# Mutations in an antibody Fv against succinate dehydrogenase assembly factor 2 from Leeia

Target (residues cited without a chain prefix): MSDFDRIRWRSRRGLLELDIILERFLINEWHGLSLEEQAIYVEILEETDNDLLDMLNGRTDTQVAHWVPMIERLRKA

Starting Fv (heavy chain HC and light chain LC, each numbered sequentially): VH: EVQLVESGGGLVQPGGSLRLSCVASGFTFSNHDMNWVRQAPGKGLEWLSYIRFSGHIKYYADSVKGRFTISRDNAKNSMYLQMNSLRAEDTAVYYCVRESSVYIDGDDTLVLDSWGQGTLVTVSS VL: DIVMTQSPLSLPVTPGEPASISCRSSQSLDDSGEDELDWYLQKPGQSPQLLIYLASQRFSGVPDRFSGSGSGTDFTLKISRVEAEDVGVYYCMQNYEPLTFGQGTRLEIK

Predicted complex (target, then binder):
């Protein structure tokens, strides 16, 4: 199993709206990410599902400054 | 009520092909990831394949990779397993299995919550 | 692949007595503080049914005599008082990566 396959498996959260956003991002944008950007995505997956969905829908902003560019990319996906 | 009905099983010779179908009802099929699991006579459960709710992401067990192809048609509430190059060790009951989310402590998790009754595939000369 | 190993493979039990089934994984199933370990029961002539998810959470409709425990690589399913309808084959399954089942534990009334 590739690292990408492992990350795709971890991206299935069980909250449908979130799962749609993450699948679209992984299909369209993952392969254009730097290794640093990929690591930031993996960090973001450690959030709870509701907190992550709130950030991706613009209801809240991240308190982690280095996540901001990735959150913006996920919002646009 | 949730129902998963498998069909397409039967007797086939080694090297042959079969296409299994699973028709879903009682829920919004396009919201759920799906799996195929088999059980050889008198043996345990073996996961075979997974397909995402969108149909875009698929995984296979090593035992069937390259020979079996999972697919789905969300407009028909159906999932399929195309089985090629069948071998005697593929003899089993094949189950269609739904994944559903269960909420716990601020997160969701996915579980295999609904199983069909299975369809028997016999690979024999 | 993550290998799931169950013990015992056959478990004869007197009705009303407790039963305990062990499941061990070849690597940790901990995903951010949650163990991706589920338990299933296949009663004679039936399809499998979910009992326990995330190592310890009872699925809807499962009697409270069933409990799950453990973490990391070592997990246990317990039945506090075995009833006749508990007869069947119990499987553990990991969901940390694409799924694998244990070999099964056949619970029988002796």

All structures and effects were computed rather than measured, each outcome resting on how a predicted interface was rated.

## HC Y103F/G106L/L110V

The calculation strongly disfavored HC Y103F/G106L/L110V relative to the starting design. In CDR-H3, HC L110 had packed against target R12 and G14, while HC Y103 and G106 had only grazed the target near N50. Valine may have been too short, or leucine too bulky in place of glycine, but no reliable pose emerged to distinguish these explanations.

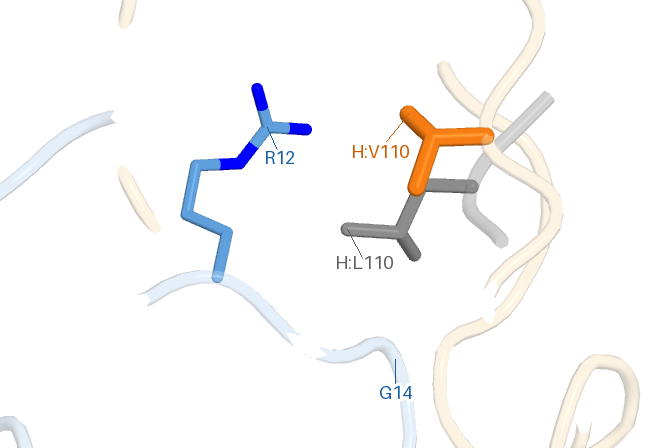
HC L110V beside target R12 and G14, with the old side chain gray, the new one orange and target residues blue. Dashes in these pictures mark polar contacts in a single prediction; the description keeps to bonds found in a majority of the models.

## HC Y50I/F53Y/Y59N

With HC Y50I/F53Y/Y59N in CDR-H2, the modelled interface was essentially unchanged. HC I50 still packed on W9 and R12. HC Y53 gave up L16 and D19 but hydrogen-bonded to E23, and HC R52 switched its salt bridge from E23 to D19. HC N59 lost the tyrosine's packing and its bond to the D5 backbone. Gains and losses may have cancelled, and the starting design remained the running best.

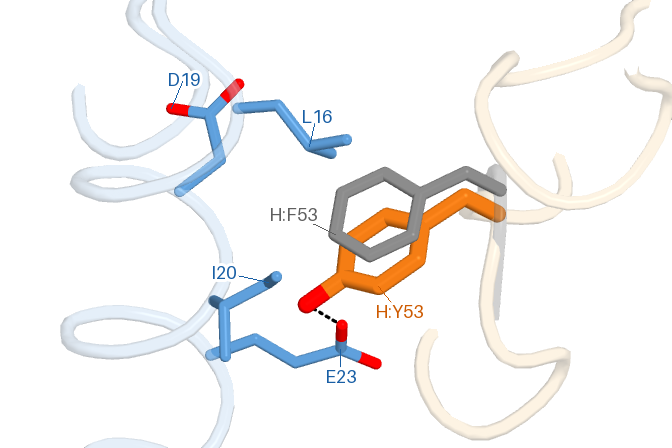
HC F53Y with target L16, D19, I20 and E23.

## HC D107F and LC D31A

The calculation was indifferent to HC D107F with LC D31A, and neither was kept. Phenylalanine removed a negative charge beside D49 and still packed on T48, but lost the hydrogen bond to the D49 backbone. Alanine in CDR-L1 abolished a salt bridge with R10. Relieved repulsion and new hydrogen bonds, from HC Y59 to R8 and LC S32 to E46, possibly compensated.

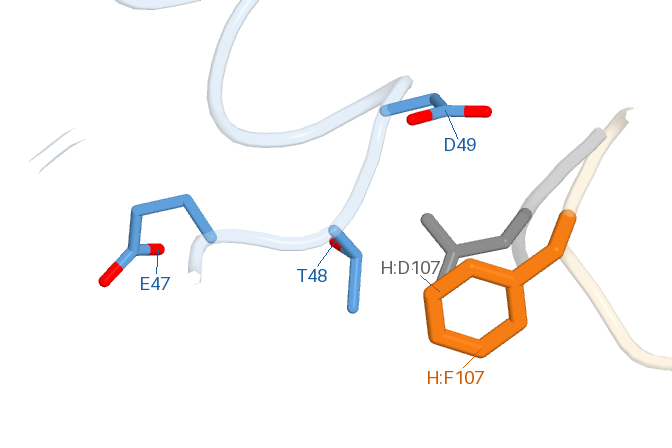
HC D107F with target E47, T48 and D49.

## HC F53Y and LC Y96E

The modelled interface deteriorated sharply with HC F53Y and LC Y96E, and no dependable pose was obtained. LC Y96, in CDR-L3, had packed against R6 and hydrogen-bonded to it. Since HC F53Y had been tolerated earlier, losing the light-chain ring was the likelier cause, although the accompanying mutations differed.

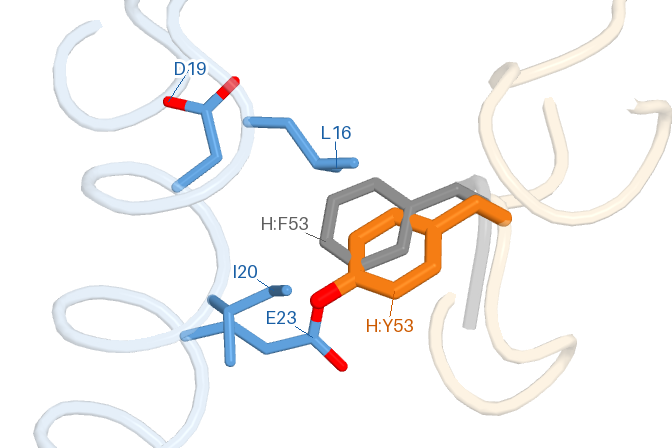
HC F53Y laid onto the earlier design's pose, with target L16, D19, I20 and E23.

## HC F53I/D107G and LC E97D

HC F53I/D107G with LC E97D was disfavored by the calculation. The mutant removed the ring lying on helical L16, D19 and I20, introduced a flexible glycine beside T48 and D49, and shortened a CDR-L3 glutamate that had only brushed M1, R6 and W9. Its placement was too uncertain for contacts to explain the decline.

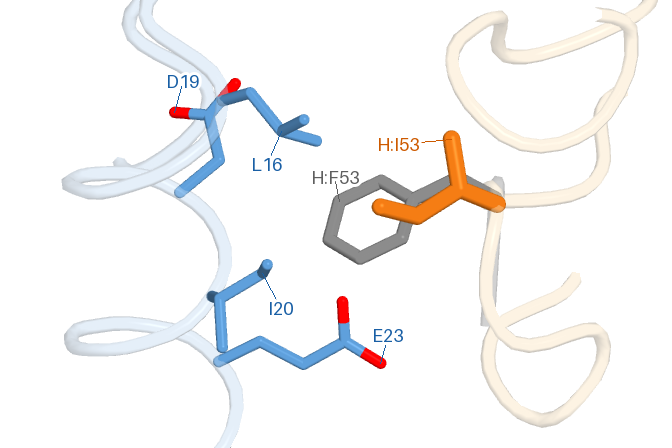
HC F53I with target L16, D19, I20 and E23.

## HC S54D/Y59V

Under HC S54D/Y59V the modelled interface deteriorated, again without a trustworthy pose. HC S54 had hydrogen-bonded to E23, which an aspartate would be expected to repel. Valine lacked the tyrosine's reach toward D5 and W9, but asparagine had been tolerated there, casting more suspicion on the added charge.

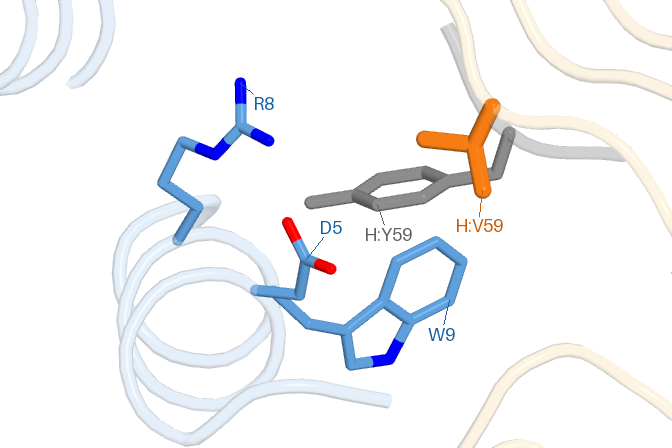
HC Y59V laid onto the earlier design's pose, with target D5, R8 and W9.

## HC D108Y and LC P98L

The calculation strongly favored HC D108Y with LC P98L, and this mutant became the running best. HC D108 had held a negative charge close to D49. Tyrosine removed it, preserved the backbone hydrogen bond to D49 and extended packing from G14 to L15 and D49. LC L98 covered M1 and W9 as proline had, while LC E97 now packed on R6. The contacts pointed toward the tyrosine, though neither mutation was tested alone.

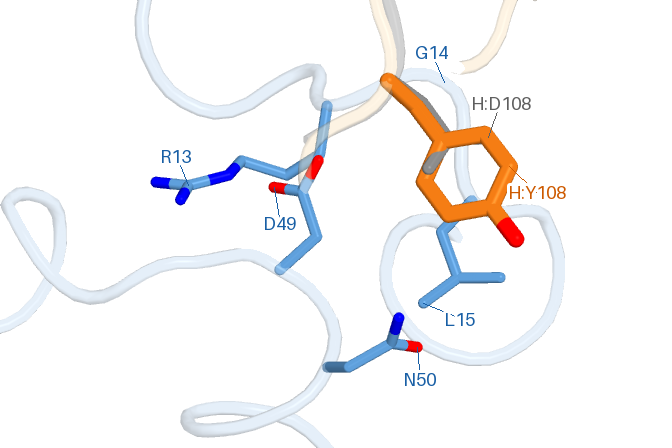
HC D108Y with target R13, G14, L15, D49 and N50.

## HC S54T and LC L98R

A large deterioration of the modelled interface followed HC S54T with LC L98R. Threonine kept the hydrogen bond to E23 and added packing there. Arginine retained contact with M1 but lost W9, suggesting that a nonpolar side chain, whether proline or leucine, better suited this exposed tryptophan.

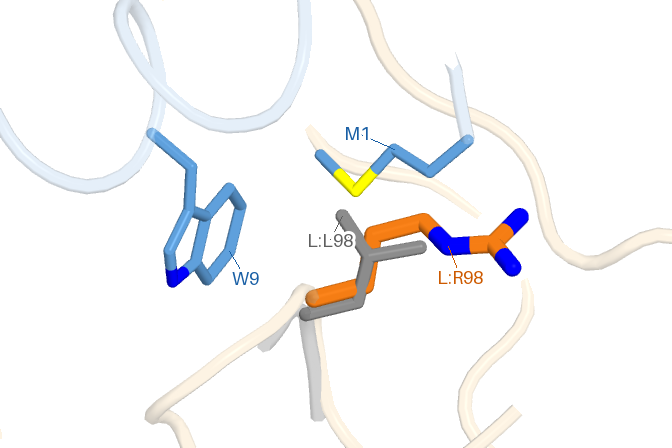
LC L98R with target M1 and W9.

## HC Y103H and LC S32L

HC Y103H with LC S32L left the modelled interface about where it stood, and the pair was not retained. Histidine, like tyrosine, scarcely reached N50. Leucine turned the serine's glancing contact with E46 into packing, but nonpolar bulk apparently offered little against this acidic patch.

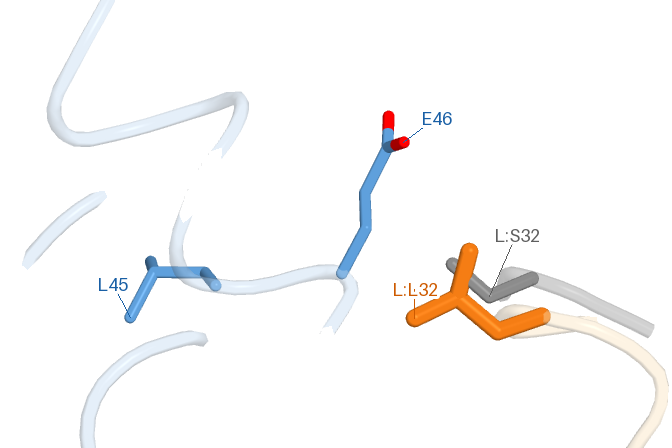
LC S32L with target L45 and E46.

## LC S32R/N95S

LC S32R/N95S was favored by the calculation and became the running best. Arginine packed on E46, hydrogen-bonded to the E47 backbone and formed a salt bridge with D49, which plausibly outweighed its proximity to the positive R13. LC S95 kept the asparagine's main-chain hydrogen bond to W9, so the arginine was the more probable contributor.

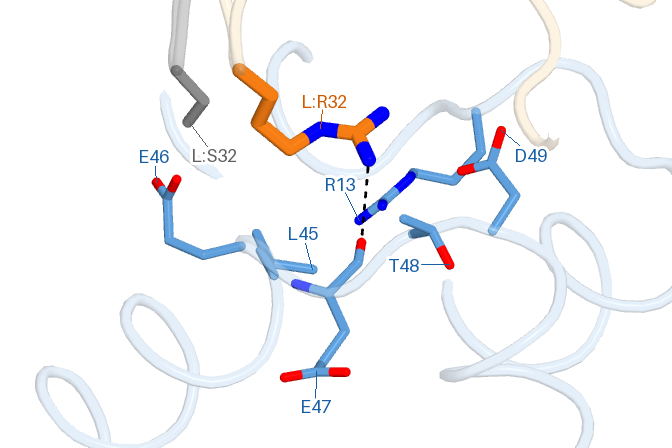
LC S32R with target R13, L45, E46, E47, T48 and D49.

## HC D33P/F53Y

The modelled interface deteriorated with HC D33P/F53Y. Proline in CDR-H1 eliminated a salt bridge to R12, and a new hydrogen bond from HC Y50 to R12 apparently did not make up for it. HC Y53 hydrogen-bonded to D19 but left I20, and HC Y59 lost its bond to the D5 backbone. The uncompensated charge on R12 was a plausible, though not isolated, cause.

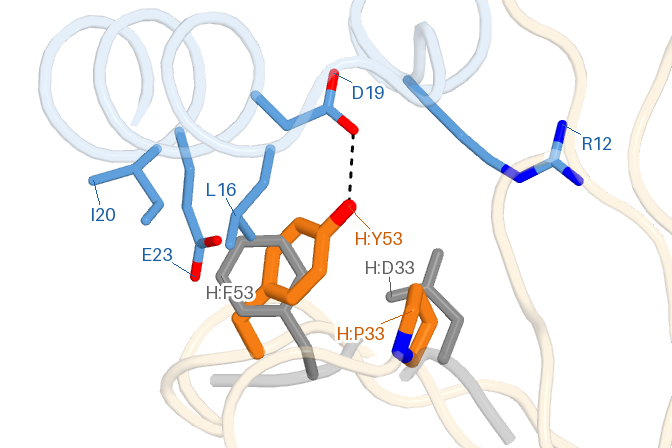
HC D33P/F53Y with target R12, L16, D19, I20 and E23.

## HC S101L/T109Y and LC L99W

HC S101L/T109Y with LC L99W was heavily disfavored by the calculation. Leucine could not reproduce the serine's hydrogen bond to the G14 backbone, and HC Y109 lost the threonine's faint contact with R13. LC W99 reached R12 as well as W9, yet packing on L16, I27 and D49 disappeared elsewhere, as though the larger side chains had pushed the partners out of register.

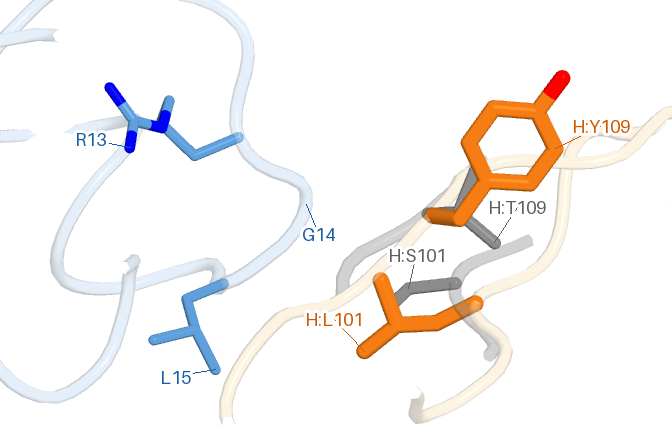
HC S101L/T109Y with target R13, G14 and L15.

## HC Y103E/G106D/D107N

The modelled interface improved with HC Y103E/G106D/D107N, which was carried forward as the running best. HC N107 preserved the aspartate's contacts with T48 and D49 without its repelling charge. Where glycine had hardly touched, HC D106 packed on T48 and N50, hydrogen-bonded to N50 and paired its backbone with those of D49 and N50, despite lying near the acidic D51. HC E103 stayed peripheral, while HC Y108 and H56 gained hydrogen bonds to N50 and E23, respectively.

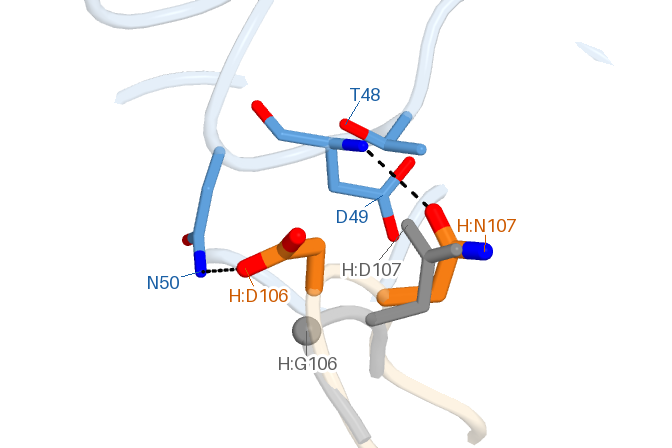
HC G106D/D107N with target T48, D49 and N50.

## HC D106G and LC R32Q

The calculation disfavored HC D106G with LC R32Q. Glycine kept the backbone pairing but lost the packing and the additional hydrogen bond to N50. Glutamine still lay against E46, without the D49 salt bridge or the bond to E47. Hydrogen bonds from HC H56 to E23 and HC Y59 to W9 also lapsed. Either mutation could have been responsible.

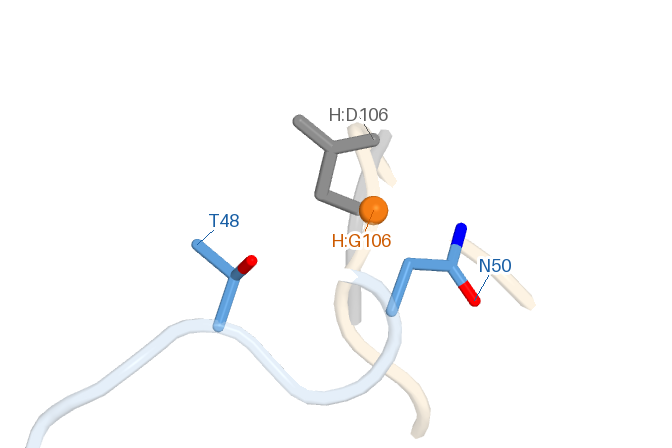
HC D106G with target T48 and N50.

## HC N31G/D33E/S54Y

HC N31G/D33E/S54Y caused the modelled interface to deteriorate. Glycine lost the asparagine's packing on L16. HC E33 maintained the R12 salt bridge but brought its charge close to D19, and HC Y54 exchanged the E23 hydrogen bond for packing on I20. HC H56 also left I27, and HC Y59 lost its bonds to the target backbone, so the cost may have been shared.

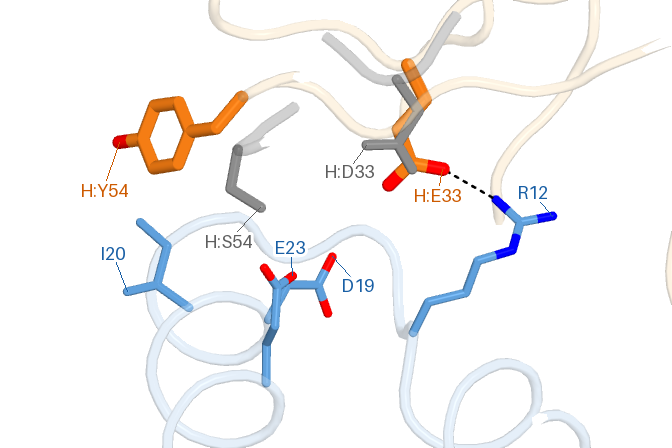
HC D33E/S54Y with target R12, D19, I20 and E23.

## The final design and the target's preferences

The best design overall combined HC Y103E/G106D/D107N/D108Y with LC S32R/N95S/P98L. Its interface was confidently predicted and strongly favored over that of the starting design.

Final Fv: VH: EVQLVESGGGLVQPGGSLRLSCVASGFTFSNHDMNWVRQAPGKGLEWLSYIRFSGHIKYYADSVKGRFTISRDNAKNSMYLQMNSLRAEDTAVYYCVRESSVEIDDNYTLVLDSWGQGTLVTVSS VL: DIVMTQSPLSLPVTPGEPASISCRSSQSLDDRGEDELDWYLQKPGQSPQLLIYLASQRFSGVPDRFSGSGSGTDFTLKISRVEAEDVGVYYCMQSYELLTFGQGTRLEIK

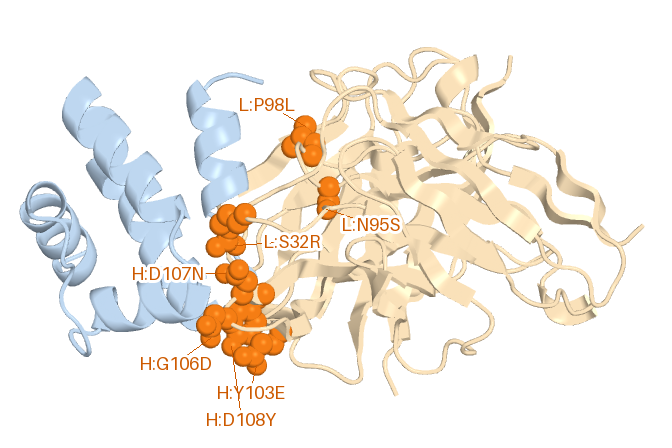
The whole final complex, with the target pale blue, the Fv pale orange and side chains differing from the start as orange spheres.

Along the target's T48–N50 loop, the predictions favored hydrogen bonding without negative charge beside D49: aspartate at HC 106, asparagine at HC 107 and tyrosine at HC 108, with arginine at LC 32 supplying a countercharge. Around W9 they favored nonpolar packing from LC L98 and L99, supported by HC Y50 and Y59, with LC Y96 retained and LC E97 pairing with R6. R12 was met by the acids HC D33 and E99 and by HC L110, and the G14 backbone by the small hydroxyl of HC S101. The L16–E23 helix suited an aromatic ring at HC 53, with HC R52, S54 and H56 as polar partners for E23.

The predictions argued against charge at LC 98, acids at HC 54 or LC 96, replacing HC D33, and added bulk at HC 101, HC 109 and LC 99 together. Because every mutant combined several mutations, each single-position preference remained an inference.